Binder variants against a DUF4174 domain-containing protein

The target is a DUF4174 domain-containing protein from Marivita.

Target sequence: MLAALLFAVPVMGQAQDDSATIDDLSIDMIRSAENVTLEEFLWIKRPIVVFADSPADPRYVQQMQYLTSDLNALDLRDVVIITDTNPSERSSARIALRPRGFMLAIIDKDGGVKQRKPLPWSVREISRAIDKMPTRQQEIQDRTEESPRG

Starting minibinder sequence: PTAEEALRIYLRVVREVDATGDVREVFNRAHAEHGLSSRVVRALGRLLNAYLADPSTIRLAEEILREATQ

A model of the two together, with the target as the first chain:
């Protein structure tokens, strides 16, 4: 009863403009580990998996702040962000990667784990690691062929 | 590869996934053996996801290949 009344207020334009843009990228790019399998991303996306024992872990909070500060750079590299902050769910990603506390994992399109870090990484550091992957270099080459009048 | 060749690769991947249950190993081996471009391998990944969600999708692929090779 109380909540319905309070939430009639948000017809202000601010929620439509900023929320829609951020929510579109976040909705597509940030997935809970309990709702996905890593196999569904093979050769489509690069999973970046962020593990913590709770969503209140300061390293998890910092990592998510880093990732959300430049979702476009991650999207350009076909990244999907997968979060797992509840060990008791025993997600397939957690069973496969066996984190202890906070862990950042970067997985290439072939499903190979390329990085396992105990500390948050910036989007710049993540992007550098991805840009060294042969799969990423091939994608860049494929993209340079799109000039129609060449 | 040609569309016919890509379809044959897809059908083989599906059969091997059904037999072994190891999607990653099967798909990666097929990619390495055939040297697929990033666009083609992404398309095959989406087709494989469609099969895993609805196995009946394989019947159309089998019919297309049969008619294309006869």
């Amino acid at each position: 009863m109380l909540a319905a009344l309070l939430f009639a207020v948000p017809v202000m334009g601010q929620a439509q403009d900023d929320s829609a843009t951020i929510d579109d990228l976040s909705i597509d790019m940030i997935r809970s580990a309990e709702n996905v399998t890593l196999e569904e991303f093979l050769w489509i996306k690069r999973p970046i998996v962020v593990f913590a024992d709770s969503p209140a872990d300061p390293r998890y909070v910092q990592q998510m702040q880093y990732l959300t500060s430049d979702l476009n750079a991650l999207d350009l590299r076909d990244v999907v962000i997968i979060t797992d902050t509840n060990p008791s769910e025993r997600s397939s990603a957690r069973i496969a990667l066996r984190p202890r506390g906070f862990m950042l994992a970067i997985i290439d399109k072939d499903g190979g784990v390329k990085q396992r870090k105990p500390l948050p990484w910036s989007v710049r550091e993540i992007s550098r690691a991805i840009d060294k992957m042969p799969t990423r270099q091939q994608e860049i080459q494929d993209r340079t062929e799109e000039s129609p009048r060449g | 590869p040609t569309a016919e060749e890509a379809l044959r690769i897809y059908l083989r991947v599906v059969r091997e996934v059904d037999a072994t249950g190891d999607v990653r190993e099967v798909f990666n081996r097929a990619h390495a053996e055939h040297g697929l471009s990033s666009r083609v391998v992404r398309a095959l990944g989406r087709l494989l996801n469609a099969y895993l969600a609805d196995p009946s999708t394989i019947r159309l692929a089998e019919e297309i290949l049969r008619e294309a090779t006869q």

Every structure and every verdict on binding here comes from computational prediction, not measurement.

1. The starting sequence is the first template, the design to be changed and compared against. R46E reverses the charge of a residue in binder helix 3 that rests against target I44. The change is predicted to be helpful, and this design becomes the template. E46 keeps the I44 contact, while the binder shifts and its R42 comes near target K45. Less positive charge may suit a surface bearing K45 and K109.

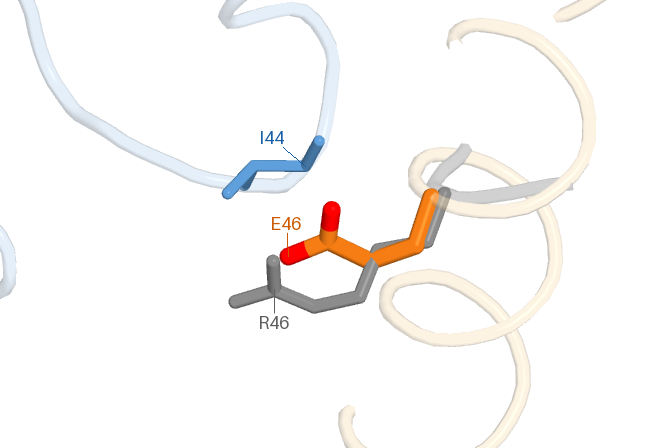
R46E beside target I44, with the old side chain in gray, the new one in orange and the target in blue. These views use one predicted model apiece and draw its polar contacts as dashes; a bond that most other predictions lack is treated as absent in the text.

2. R42Y replaces a helix 3 arginine that lies against target I44, sits near K45 and forms a salt bridge with D78. It is predicted to be very harmful, so the template stands. The binder can no longer be placed reliably on the target. Tyrosine cannot supply the charge that pairs with D78, which may outweigh any relief of repulsion from K45.

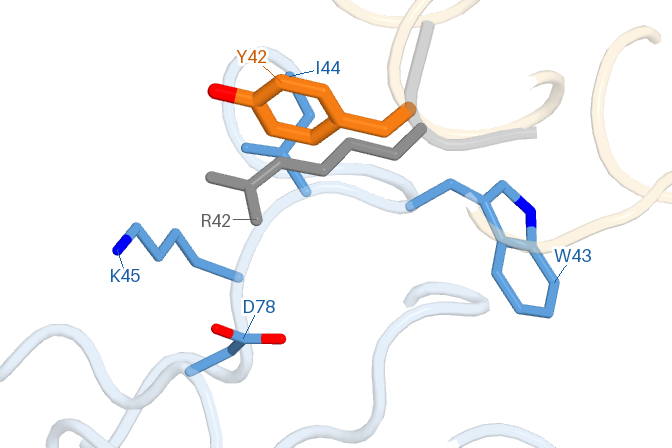
R42Y overlaid on the template's pose, with target W43, I44, K45 and D78.

3. F27L/E62P alters a helix 2 phenylalanine that touches target L42 and W43, and a helix 4 glutamate with no lasting target contact. Together they are predicted to be harmless but bring no gain, and the template is unchanged. The binder shifts, with L27 meeting only W43 and P62 staying out of contact. Leucine apparently preserves enough of the hydrophobic packing.

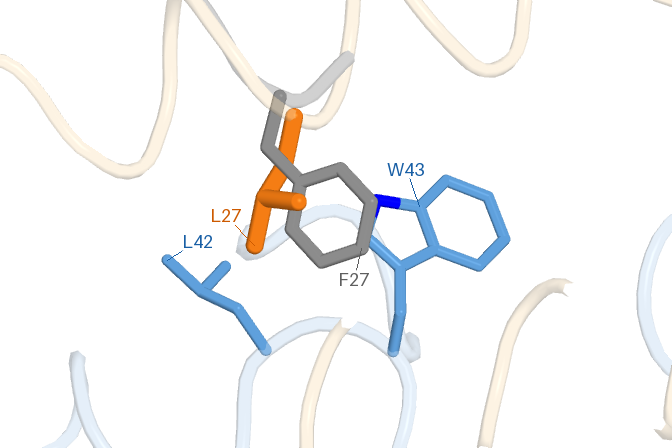
F27L with target L42 and W43.

4. N28F/H31L makes two helix 2 positions hydrophobic. Binder N28 lies against target D110 and hydrogen-bonds to both its backbone and W43, while binder H31 leans on W43. The pair is predicted to be severely harmful and is dropped. No dependable binding arrangement emerges. Phenylalanine cannot make the asparagine's side-chain hydrogen bonds, a plausible cause, although losing the histidine ring may also contribute.

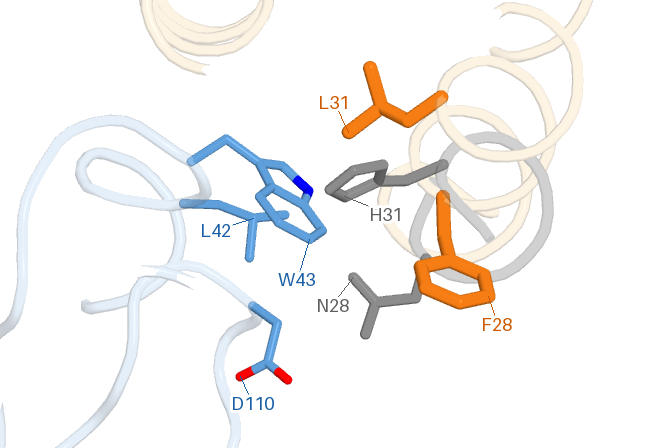
N28F/H31L with target L42, W43 and D110.

5. F27L/R39S again shrinks the helix 2 residue touching target L42 and W43, and also replaces a helix 3 arginine that grazes target E146. Predicted to be helpful, both changes enter the template. The binder settles differently: L27 contacts W43 alone, S39 still only brushes E146, and binder V23 now reaches target L42. That contact may make up for the lost phenyl ring, but neither change is tested alone, so the credit cannot be assigned.

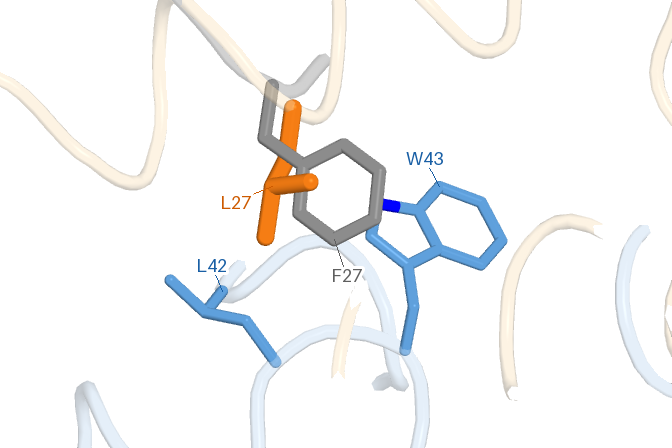
F27L beside target L42 and W43.

6. N28A removes the helix 2 amide that hydrogen-bonds to target W43 and the D110 backbone. This single change is predicted to be very harmful and is not kept. The binder's position becomes uncertain. Alanine is small and sits well in helices, so the missing hydrogen bonds and packing are a likelier cause than crowding or a damaged fold.

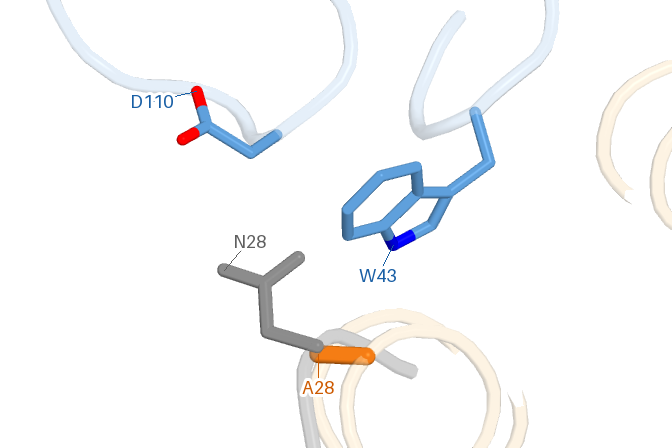
N28A with target W43 and D110.

7. R42F/N49H changes two helix 3 residues. Binder R42 touches target I44 and pairs with D78 near K45 and K109; binder N49 rests on target E40 and hydrogen-bonds to its backbone. The combination is predicted to be highly harmful, and the template stays. There is no trustworthy model of the complex. The resemblance to R42Y points to the lost salt bridge, though a cost from N49H cannot be excluded.

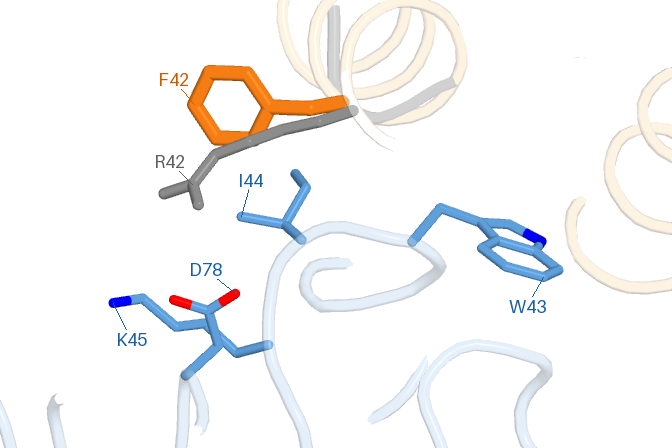
R42F overlaid on the template's pose, with target W43, I44, K45 and D78.

8. H31A trims the helix 2 histidine lying against target W43 to a methyl side chain. The trimming is predicted to be very harmful and is discarded. The binder finds no well-defined position. A tryptophan offers a broad, flat surface, which the histidine ring can cover and alanine probably cannot reach.

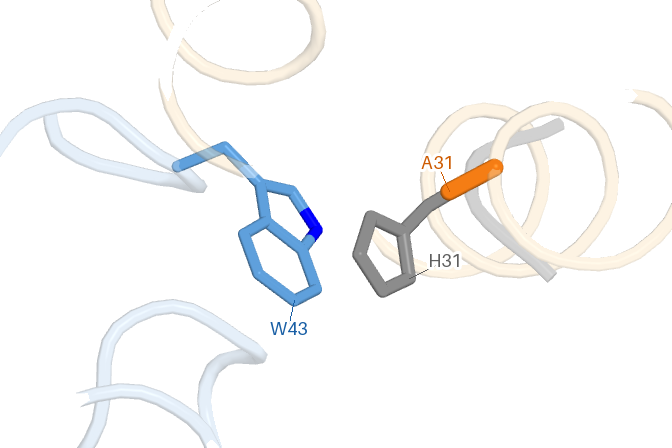
H31A overlaid on the template's pose, beside target W43.

9. S38K/S39E puts charges on neighboring serines in helix 3. Binder S38 sits against target E139 and hydrogen-bonds to D142 through both backbone and side chain, whereas binder S39 only skims E146. These changes are predicted to be strongly harmful, and neither is retained. No reliable pose results. Although lysine complements this acidic target helix in charge, it may be too long for the serine's close fit, and the added glutamate could be repelled.

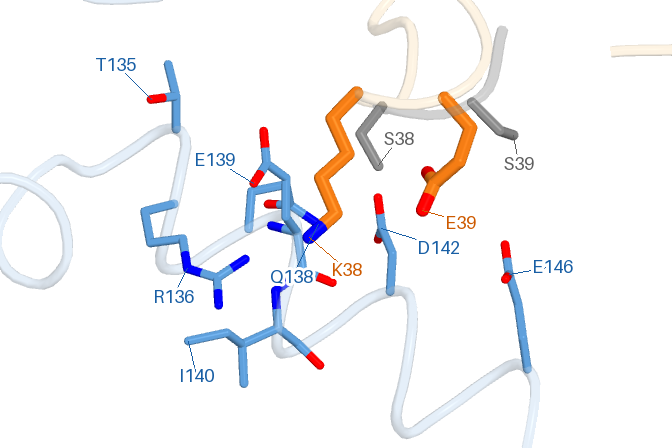
S38K/S39E overlaid on the template's pose, with target residues including E139, D142 and E146.

10. S38N/R42I, also in helix 3, replaces the serine bonded to target D142 and the arginine that meets target I44 and D78. The template is kept, as the pair is predicted to be very harmful. How this design would dock is unclear. Isoleucine forfeits the salt bridge, as tyrosine and phenylalanine do, and asparagine may not reproduce the serine's bonding geometry. Either could account for the result.

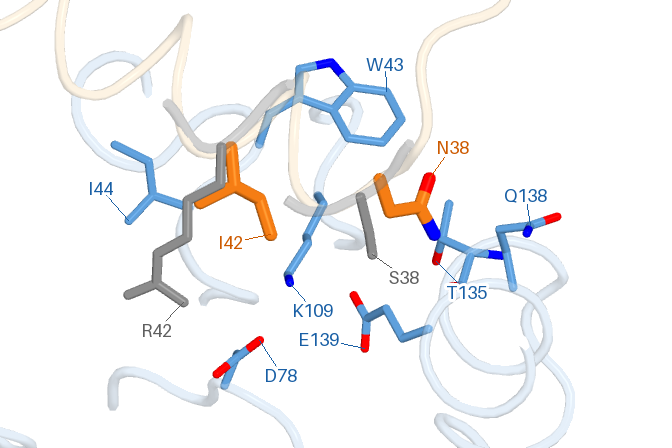
S38N/R42I overlaid on the template's pose, with target residues including I44, D78, K109 and E139.

11. N28R/V41E introduces charges at the helix 2 asparagine bonded to target W43 and D110, and at a helix 3 valine touching W43. The changes are predicted to be severely harmful and are set aside. In a shifted pose, R28 has no stable target contact, E41 remains against W43, and binder A30 and L44 also meet that tryptophan. The added packing seemingly cannot offset the lost hydrogen bonds, a carboxylate placed against a largely nonpolar ring, or both.

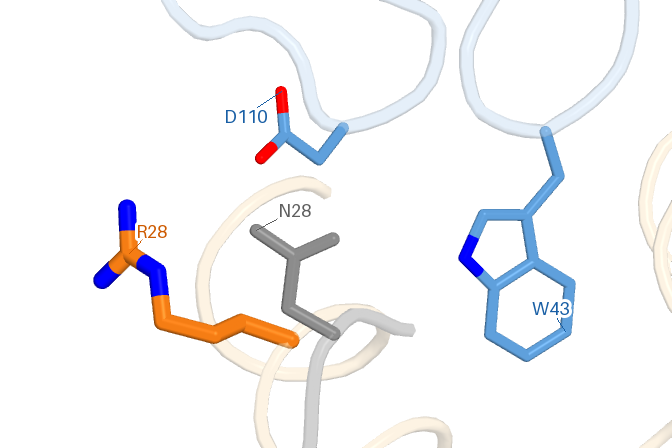
N28R with target W43 and D110.

12. L27R exchanges the helix 2 leucine on target W43 for a long, charged side chain. It is predicted to be very harmful, so leucine stays. The model offers no convincing placement of the binder. Since both phenylalanine and leucine are accommodated here, the site probably needs a hydrophobic group and penalizes a partly buried charge.

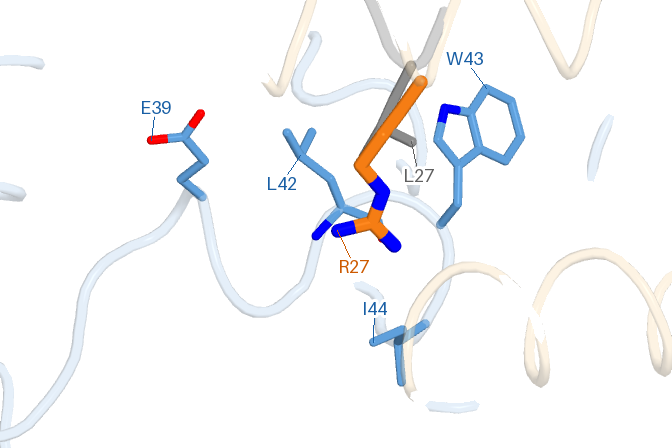
L27R with target E39, L42, W43 and I44.

13. N28D turns the helix 2 amide that bonds to target W43 and the D110 backbone into a carboxylate of nearly the same shape. Even this is predicted to be highly harmful, and it is not adopted. The bound arrangement is again unresolved. Aspartate's side chain accepts hydrogen bonds but cannot normally donate them, and it brings negative charge toward D110. Taken with the phenylalanine, alanine and arginine variants, this suggests a need for both asparagine's size and its bonding pattern.

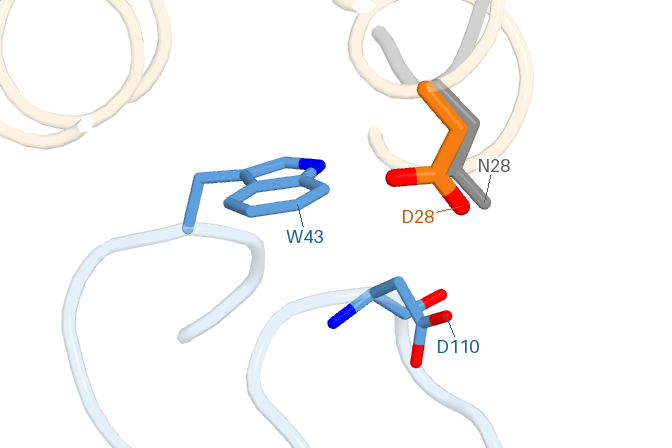
N28D overlaid on the template's pose, with target W43 and D110.

14. V41M/I64P lengthens the helix 3 residue touching target W43 and puts proline at a helix 4 position with no persistent target contact. The pair is predicted to be helpful and is carried into the template. M41 lies against W43, and P64 remains out of contact. Flexible, nonpolar methionine may fit the ring better than valine, but the contact partners are unchanged, and an indirect effect of the proline cannot be ruled out.

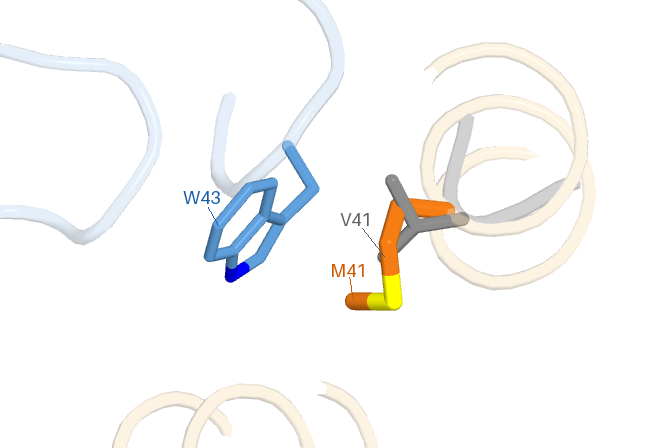
V41M beside target W43.

15. N49V/A50R changes the helix 3 asparagine that touches target E40 and bonds to its backbone, along with a neighbor that has no regular target contact. They are predicted to be harmless, with no advantage, so the template holds. V49 still meets E40 without the hydrogen bond, and R50 finds no steady partner. That bond appears to contribute little.

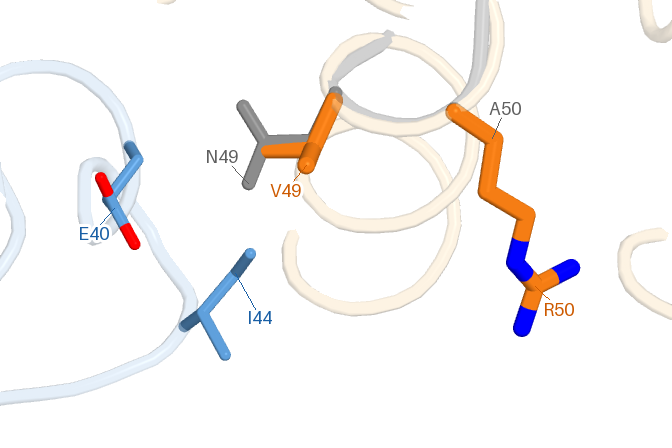
N49V/A50R with target E40 and I44, the template overlaid on the new pose.

16. V23R/L27W enlarges two helix 2 residues: the valine against target E39 and L42, and the leucine against W43. This pairing is predicted to be very harmful and goes no further. R23 touches E39 and hydrogen-bonds to its backbone but leaves L42, while W27 reaches both L42 and W43. These contacts do not explain the loss, though the added bulk may be hard to accommodate.

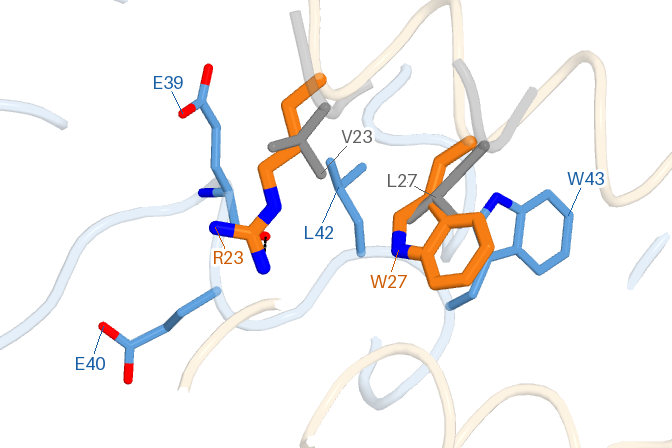
V23R/L27W with target E39, E40, L42 and W43.

17. N49Q adds a methylene to the helix 3 side chain that rests on target E40 and bonds to its backbone. The extension is predicted to be harmless, leaving the design about level with the template, which is retained. Q49 keeps the packing and loses the hydrogen bond, again suggesting that this bond is dispensable.

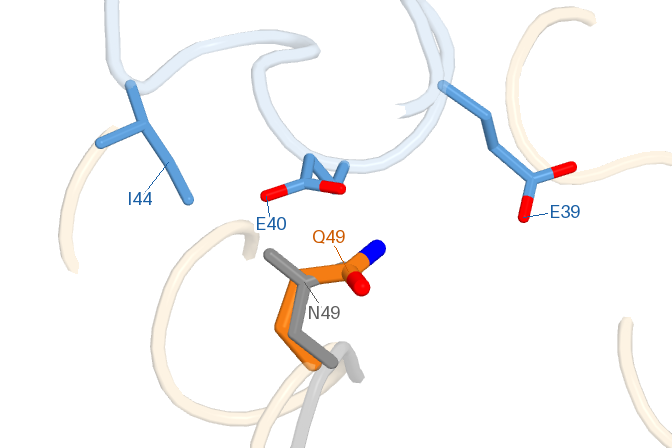
N49Q with target E39, E40 and I44.

The best design overall is design 14, which carries F27L/R39S/V41M/R46E/I64P. Its interface is modelled with confidence, and its predicted binding is far better than that of the start.

Final sequence: PTAEEALRIYLRVVREVDATGDVREVLNRAHAEHGLSSSVMRALGELLNAYLADPSTIRLAEEPLREATQ

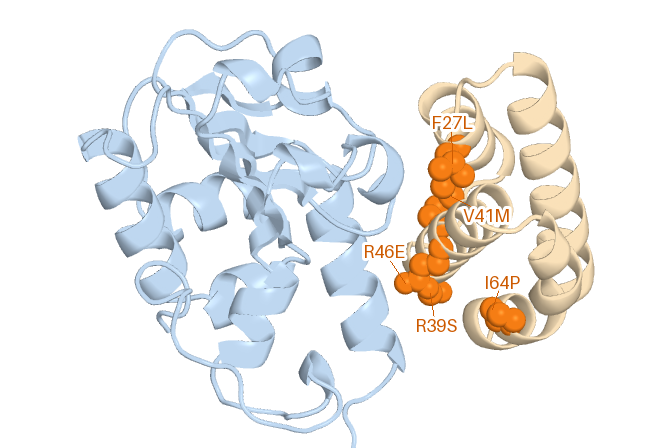
The whole final complex, with the target in pale blue, the binder in pale orange and side chains that differ from the start as orange spheres.

The predictions favor a binder that surrounds target W43 from helices 2 and 3. This calls for hydrophobic side chains at binder positions 27 and 41, leucine and methionine in the best design, and a histidine at 31. It also calls for asparagine at 28, linking W43 to the target's D110 backbone. Nearby, binder V23 covers target E39 and L42, while binder R24, never varied, touches L42 and G111 and bonds to the D110 backbone.

Along helix 3, the predictions favor a small hydrogen-bonding serine at 38, facing target D142, and glutamate over arginine at 46, beside target I44. Binder R42 is best retained: it is not among the final model's contacts, but it pairs with target D78 in earlier templates, and every design replacing it is predicted to bind far worse. Position 49 is more permissive, accepting valine or glutamine against target E40.

The changes to avoid are replacing N28, trimming H31 and putting charge at 27. Charge at 41, larger residues at 38 and the bulky V23R/L27W pair are also disfavored in prediction, although that evidence comes only from combined changes.